# Minibinder variants against a zinc finger CGNR domain-containing protein

The target was a zinc finger CGNR domain-containing protein from Rhodanobacteraceae.

Target sequence: MSLQPADIEVVGGRLCLDFVNTRHSHFDPQPRDYLGDYADLLRWAQDCVGALSPAQARRLARAARAHPRRTEATMAAARALRDRLYRVFEAAARGAAPDRADLDALNRALAEALAHRRLAPDAGWQWRWEPEDALELPLWQVLASAAEVLTGDDLSRLKQCPAPDGCGWLFYDVSKNRSRRWCSMRTCGNPAKVRRFQQRHRA

Starting binder sequence: MKSSALDEALLEFVENLYWLIPQYYRKQLKKLSRKVFYYDDKGDTKKSEKYKKKYFKVLEKMSEVKKEYRKFEALFEQ

Folding the sequences together gives this model.
Amino acid sequence: MSLQPADIEVVGGRLCLDFVNTRHSHFDPQPRDYLGDYADLLRWAQDCVGALSPAQARRLARAARAHPRRTEATMAAARALRDRLYRVFEAAARGAAPDRADLDALNRALAEALAHRRLAPDAGWQWRWEPEDALELPLWQVLASAAEVLTGDDLSRLKQCPAPDGCGWLFYDVSKNRSRRWCSMRTCGNPAKVRRFQQRHRA
Amino acid sequence: MKSSALDEALLEFVENLYWLIPQYYRKQLKKLSRKVFYYDDKGDTKKSEKYKKKYFKVLEKMSEVKKEYRKFEALFEQ
């Protein structure tokens, strides 16, 4: 049975961390991927993390059907960004500098994304992304989120789940004492499920 | 089915509801998860389980709202 975006637990604490966590078990030799195509990306963005309204998701679905080559290119860019962000955040969580090539590519992607942000006075001043049917719009939101995390409050709150033999998910620990150890309430925070996972992977 | 001004108004209204209601639940889930992790770290199993039950109850409510929207969404995918 294939993984579906609705099955993913959303516990990263920031949009960009929830995005990198769409690939389960970065240490597993057979990593699971919750995002098989662009439709899964839209469903994840709308239903799982709430980054797209239903109207926005419908608009992007229409644009994707009209532009299949661009849609495939956007999904390839999404997977590349996900892997790059994981490496950057993993280094940041250790207090290390990221690979220069990853940082350079991240900065180029961020500059392109931010060029699409517009001030709009509708019902008060707000930011909008334009054009509204740009296939990359979910990635622009992820990139903005990543910049906020990396330049923001306290990178010591950025942590990687220590669960043996498989998790590696990233989360932003907003607990008062920075004491959160597990990424998940269902799996990594449940010792019985962790032991069963370990036993299945001993063979 | 999207041919009348009334149909357009109904779609927009339903979309606004399915934007706002899940966003409210997501804010509640975020607050509840912080309490679950806080009491788990403190070793207070009773309070951690209390907030975990509340977390999953809110998650179930949000899932039901999403299911209802998918039924409505199907009317406009033709």

All structures were computed rather than measured, so every effect on binding is a prediction.

## Helix 1 and the target surface from Gln46 to Arg58

The E15Q variant was set against the starting sequence, the first parent, and its predicted binding was inferior. Binder Glu15, in helix 1, had formed a salt bridge with target Arg58 and rested against Pro54 and Ala55. Glutamine has a similar size but no charge, so loss of the ion pair was a plausible cause. The variant could not be placed reliably on the target and was discarded.

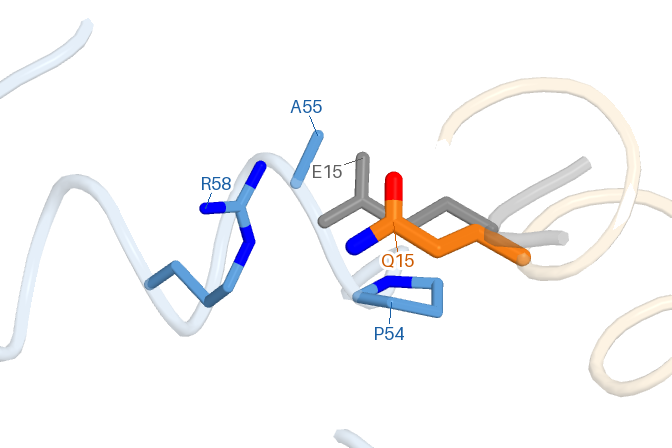
E15Q beside target Pro54, Ala55 and Arg58, with the old side chain in gray, the new one in orange and target residues in blue. These views use one predicted model apiece and draw its polar contacts as dashes; only those that persist from model to model count as bonds in the text.

R26Y underperformed the parent sequence in the prediction. Binder Arg26, further along helix 1, had hydrogen-bonded to the backbone of target Gln46 and Asp47 while lying against Val49 and Gly50. A rigid tyrosine probably could not reproduce the way a flexible arginine reaches backbone carbonyls. No dependable binding mode emerged, and Arg26 was retained.

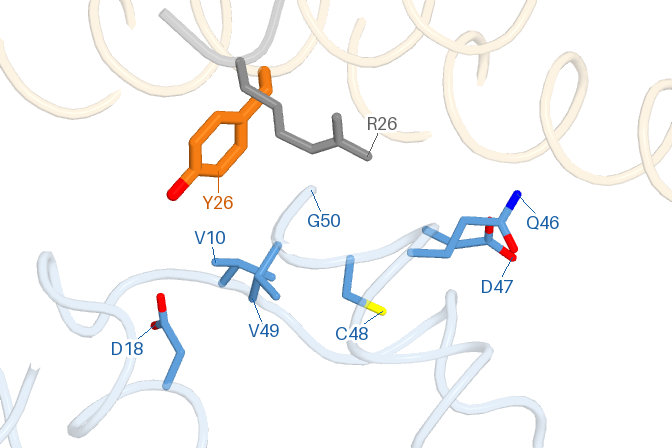
R26Y with target Gln46 through Gly50, Val10 and Asp18.

## The target segment from Val174 to Met185

K30R/R34Y/V36I/F37L, all in helix 1, was expected to make the binder inferior to the parent sequence. Binder Lys30 had made no steady contact, whereas Arg34 had touched target Val174, Val36 had touched Met185, and Phe37 had lain against Arg180 and Met185. The variant's placement was uncertain, and no single mutation could be blamed. None was kept.

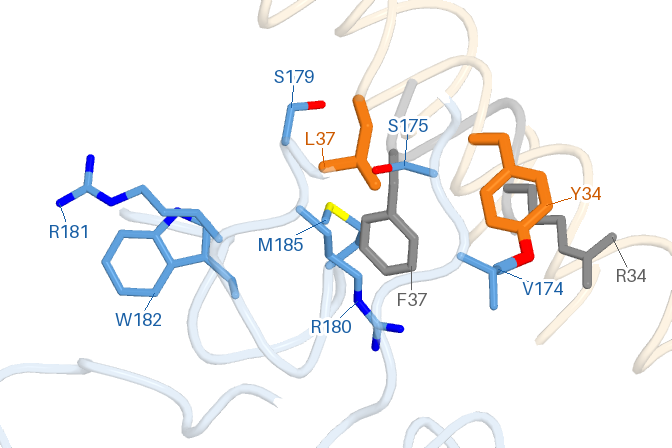
F37L and R34Y near target Val174, Ser179 through Trp182, and Met185.

For F37H alone, the computed consequence for complex formation was a gain. Binder His37 stayed against target Arg180, added a hydrogen bond to it, and contacted Trp182 in place of Met185. Elsewhere, binder Val36 and Asp40 met target Trp182, and binder Lys52 met Met185. An imidazole offers both a flat ring and hydrogen-bonding nitrogens, which probably suited this partly polar loop better than a phenyl ring did. This variant became the parent sequence.

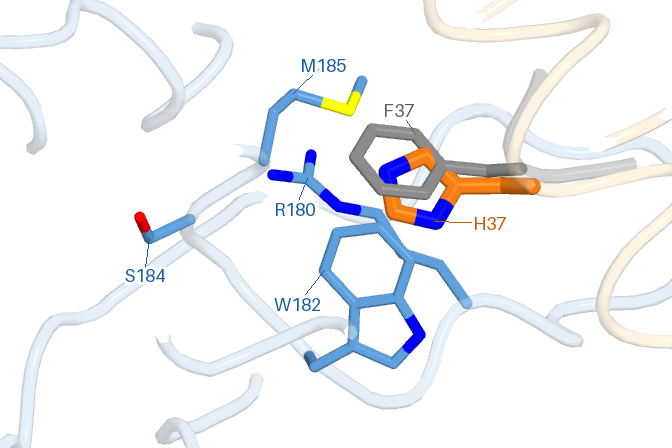
F37H with target Arg180, Trp182, Ser184 and Met185.

The modelled interaction of the K52L variant lost much of its strength relative to the parent sequence. Binder Lys52, in helix 2, had rested against target Met185. Leucine might seem a natural partner for methionine, but the model gave no trustworthy complex. The reach or charge of lysine may have mattered, although that contact did not explain so large a loss. Lys52 stayed.

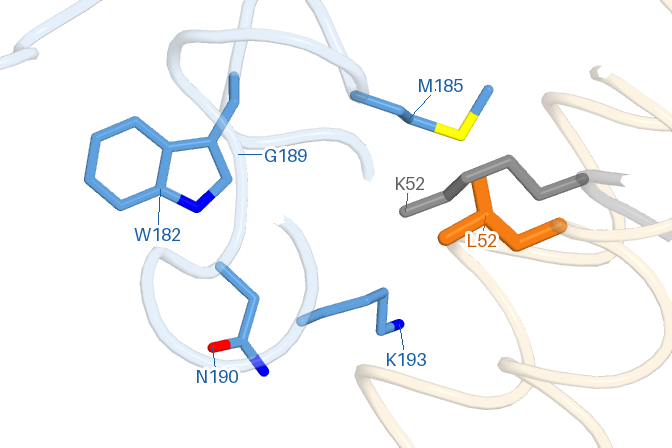
K52L among target Trp182, Met185, Gly189, Asn190 and Lys193.

## The surface around target Asp47

With R26L, the binder was predicted to hold the target more loosely. Binder Arg26 had hydrogen-bonded to the backbone of target Gln46 and Asp47 and touched Val49, whereas leucine only grazed Cys48. The contact between binder Arg34 and target Val174 also disappeared. As with tyrosine, the result suggested a need for a long side chain able to donate hydrogen bonds to this backbone. The mutation was dropped.

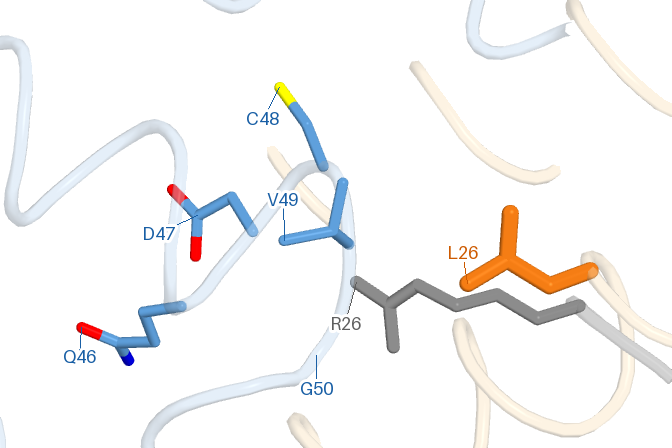
R26L beside target Gln46 through Gly50.

When L11F/W19F/P22F/L59F was compared with the parent sequence, its predicted binding was superior. Binder Leu11 and Pro22 had lacked steady contacts in that parent, but Phe11 reached target Arg58 and Phe22 lay against Asp47. Binder Phe19 kept the contacts of Trp19 with target Ser53 and Pro54, giving up Gly50 and Leu52. In helix 2, Leu59 had only brushed target Arg186, whereas Phe59 spread over Asp7, Ile8 and Glu9.

Binder His37 also gained target Met185, and binder Tyr55 hydrogen-bonded to Glu9. Binder Lys66 met target Ala6 but lost its hydrogen bond to the Asp47 backbone, and the binder's Arg34 and Lys52 lost Val174 and Met185, respectively. Broader aromatic coverage may have helped, as may removing a proline from a helix, but no mutation was isolated. All four were carried forward.

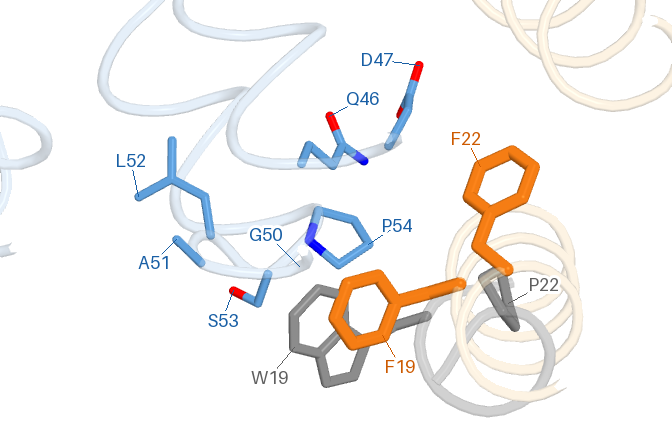
W19F and P22F with target Gln46, Asp47 and Gly50 through Pro54.

R70Q fell far short of this new parent sequence in the prediction. Binder Arg70, in helix 2, had formed a salt bridge with target Asp47 and a hydrogen bond with Gln46, while lying against the like-charged Arg43. Glutamine removed that potential repulsion, but the variant had no reliable docking position. The length and polar interactions of arginine apparently outweighed the cost of a nearby positive charge, and Arg70 remained.

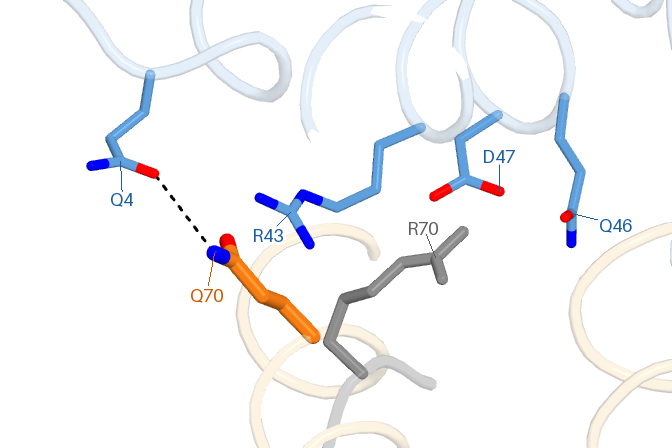
R70Q with target Gln4, Arg43, Gln46 and Asp47.

## Contacts along both helices

F22M/Y55K/F56N/Y69K was expected to leave the binder far inferior to the parent sequence. Binder Phe22 had covered target Asp47, Tyr55 had hydrogen-bonded to Glu9 and touched Met185, Phe56 had rested on Met185 and Arg186, and Tyr69 had hydrogen-bonded to Gln46. Removing these rings together may have stripped away too much packing surface. With no credible complex to inspect, the individual effects were unresolved, and the set was rejected.

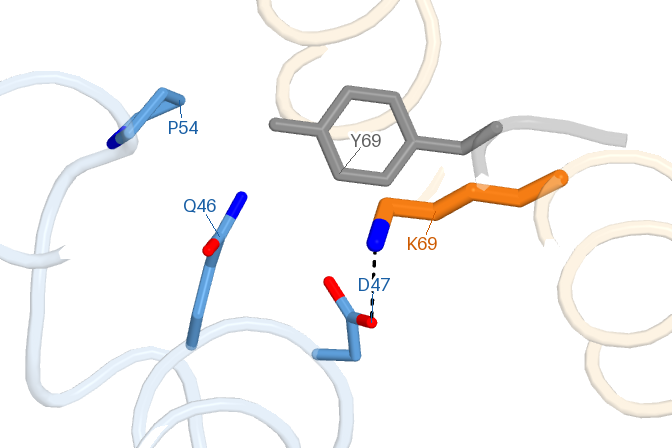
Y69K near target Gln46, Asp47 and Pro54.

For F19L/D41E/Y69F/E77R, the computed effect on complex formation was a large loss. Binder Phe19 had lain against target Ser53 and Pro54, Asp41 had touched Ser179 and paired with Arg181, Tyr69 had hydrogen-bonded to Gln46, and Glu77, in a loop, had paired with Arg65. The mutations removed a ring, lengthened an acid, deleted a hydroxyl and reversed a charge. Any could have contributed, and the variant's position was too uncertain to tell. The parent sequence was unchanged.

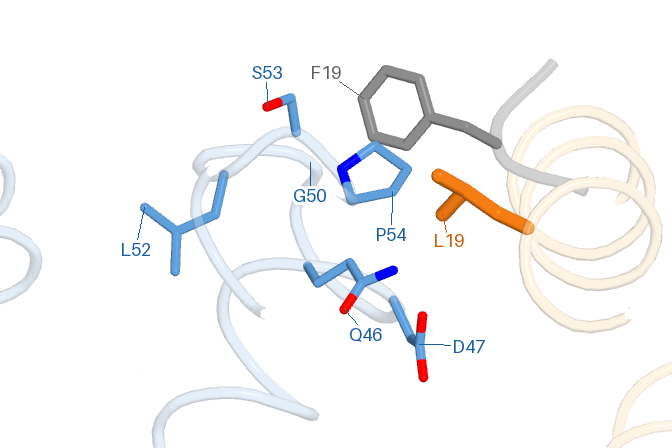
F19L with target Gln46, Asp47, Gly50 and Leu52 through Pro54.

The modelled interaction of the S63K variant kept about the strength of the parent sequence. Binder Ser63, in helix 2, had made only glancing contact with target Ala6 and Asp7. Lysine settled against Ala6 and formed a salt bridge with Asp7. The new pair brought no evident benefit, perhaps because it cost side-chain freedom and interactions with water. It was not adopted.

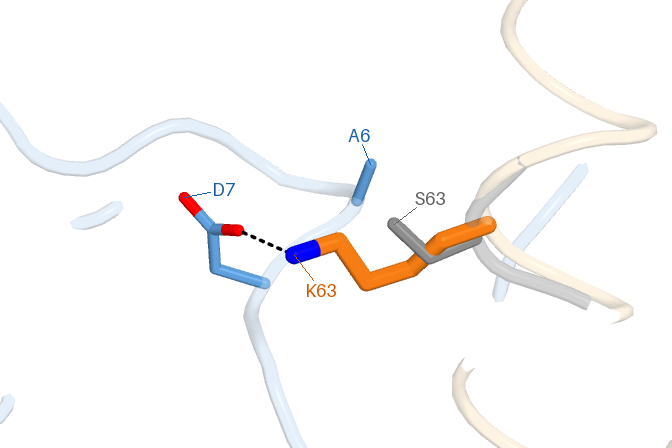
S63K beside target Ala6 and Asp7.

The binder carrying R26K was predicted to bind more loosely than the parent sequence. Lysine preserved the charge and the contact with target Val49, but its backbone hydrogen bond went to Val49 instead of Asp47. Binder Lys52 gained target Met185, while His37 lost it. Together with the tyrosine and leucine results, this suggested that the reach and geometry of the guanidinium group mattered beyond charge alone. Arg26 was again kept.

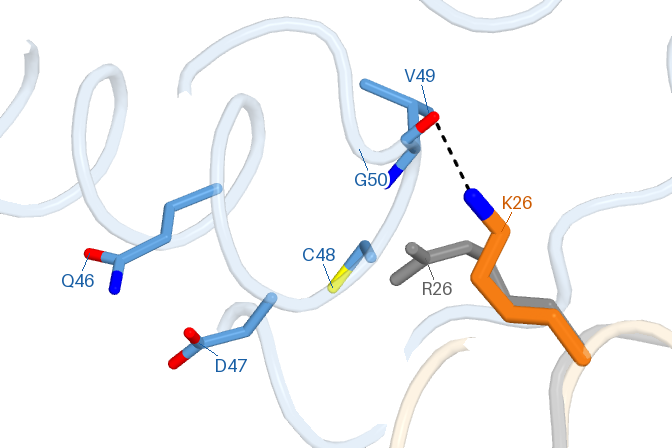
R26K with target Gln46 through Gly50.

Set against the parent sequence, R26K/D40N/Y55M/F56Y showed far inferior predicted binding. Besides repeating the unfavorable lysine, it neutralized binder Asp40, which had paired with target Arg181 and both touched and hydrogen-bonded to Trp182. It also removed the binder Tyr55 hydroxyl that bonded to target Glu9, and added a hydroxyl to Phe56, which had faced Met185 and Arg186. No convincing complex was obtained. The loss exceeded that of R26K alone, implicating the other mutations as a group, and none was retained.

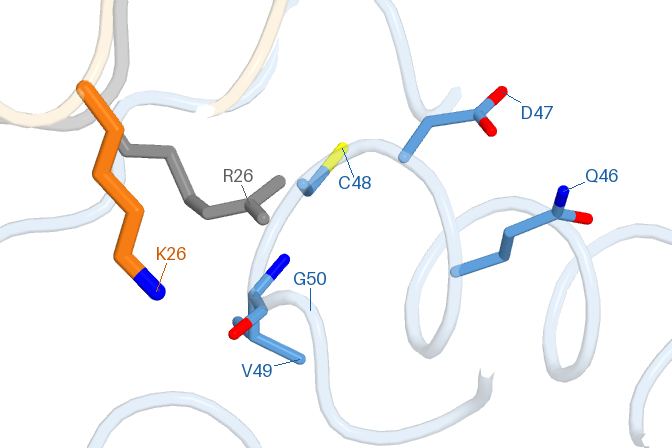
R26K, with the variant laid onto the parent's pose, beside target Gln46 through Gly50.

## Positions facing target Val174 and Gln46

R34E roughly matched the parent sequence in the prediction. Binder Arg34 and its glutamate replacement both made only marginal contact with target Val174. Tolerance of a charge reversal suggested that this helix 1 position contributed little in this parent. The mutation was not carried forward.

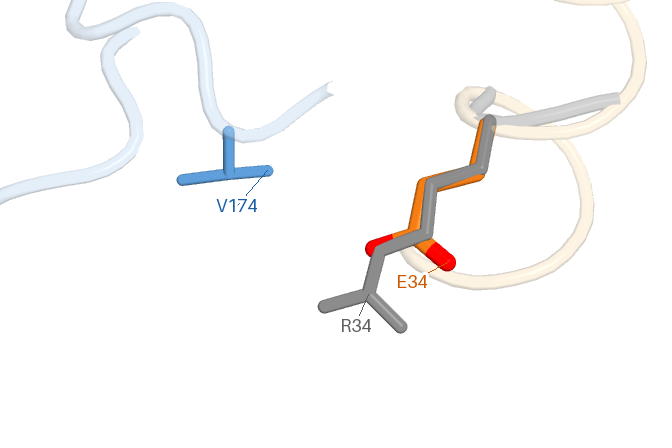
R34E near target Val174.

Y69K on its own was expected to make the binder superior to the parent sequence. Binder Tyr69, in helix 2, had hydrogen-bonded to target Gln46, whereas Lys69 lay against Asp47 and formed a salt bridge with it. Binder Arg70 gave up its own bridge to that aspartate. Binder Lys67 gained target Ala6 and an ion pair with Asp7, binder Glu12 met Arg58, and binder Glu15 left Pro54. The benefit may therefore have come from a wider rearrangement of charged contacts. The mutation was kept, and its earlier appearance in F22M/Y55K/F56N/Y69K showed that an unfavorable combination can conceal a useful change.

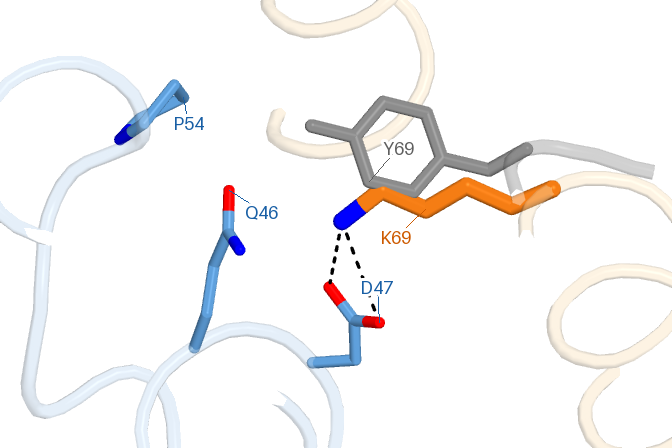
Y69K with target Gln46, Asp47 and Pro54.

## The resulting interface

The best design overall carried L11F/W19F/P22F/F37H/L59F/Y69K. It was predicted to bind far better than the starting sequence, with a confidently modelled interface.

Final binder sequence: MKSSALDEALFEFVENLYFLIFQYYRKQLKKLSRKVHYYDDKGDTKKSEKYKKKYFKVFEKMSEVKKEKRKFEALFEQ

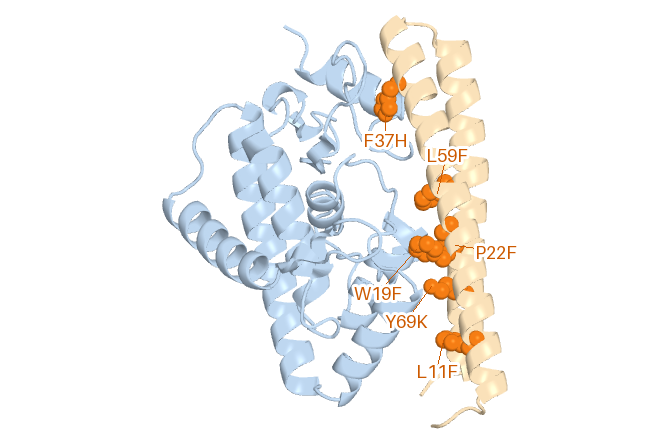
The whole final complex, with the target in pale blue, the binder in pale orange and side chains that differ from the start as orange spheres.

Around target Asp47, the predictions favored binder Arg26 to bond to the backbone and Lys69 to pair with the carboxylate. They also favored keeping binder Arg70, although it ended up against target Arg43 without its salt bridge. Target Arg58 was best served by an acid at binder position 15, joined in the final model by Glu12.

Along target Ser179 to Arg186, the predictions favored a polar ring, histidine, at binder position 37, and lysine over leucine at 52, which finally bonded to the target Gly189 backbone. Binder Val36, Asp40, Asp41, Tyr55 and Phe56 completed this patch but were never tested singly. Phenylalanines at binder positions 11, 19, 22 and 59 were supported only as a set, and Phe11 was not among the final contacts.

The predictions argued against neutralizing binder Glu15 or Arg70, replacing Arg26 even with lysine, or removing several interface rings at once. Changing the charge at lightly contacting positions, such as binder 34 and 63, offered no computed advantage.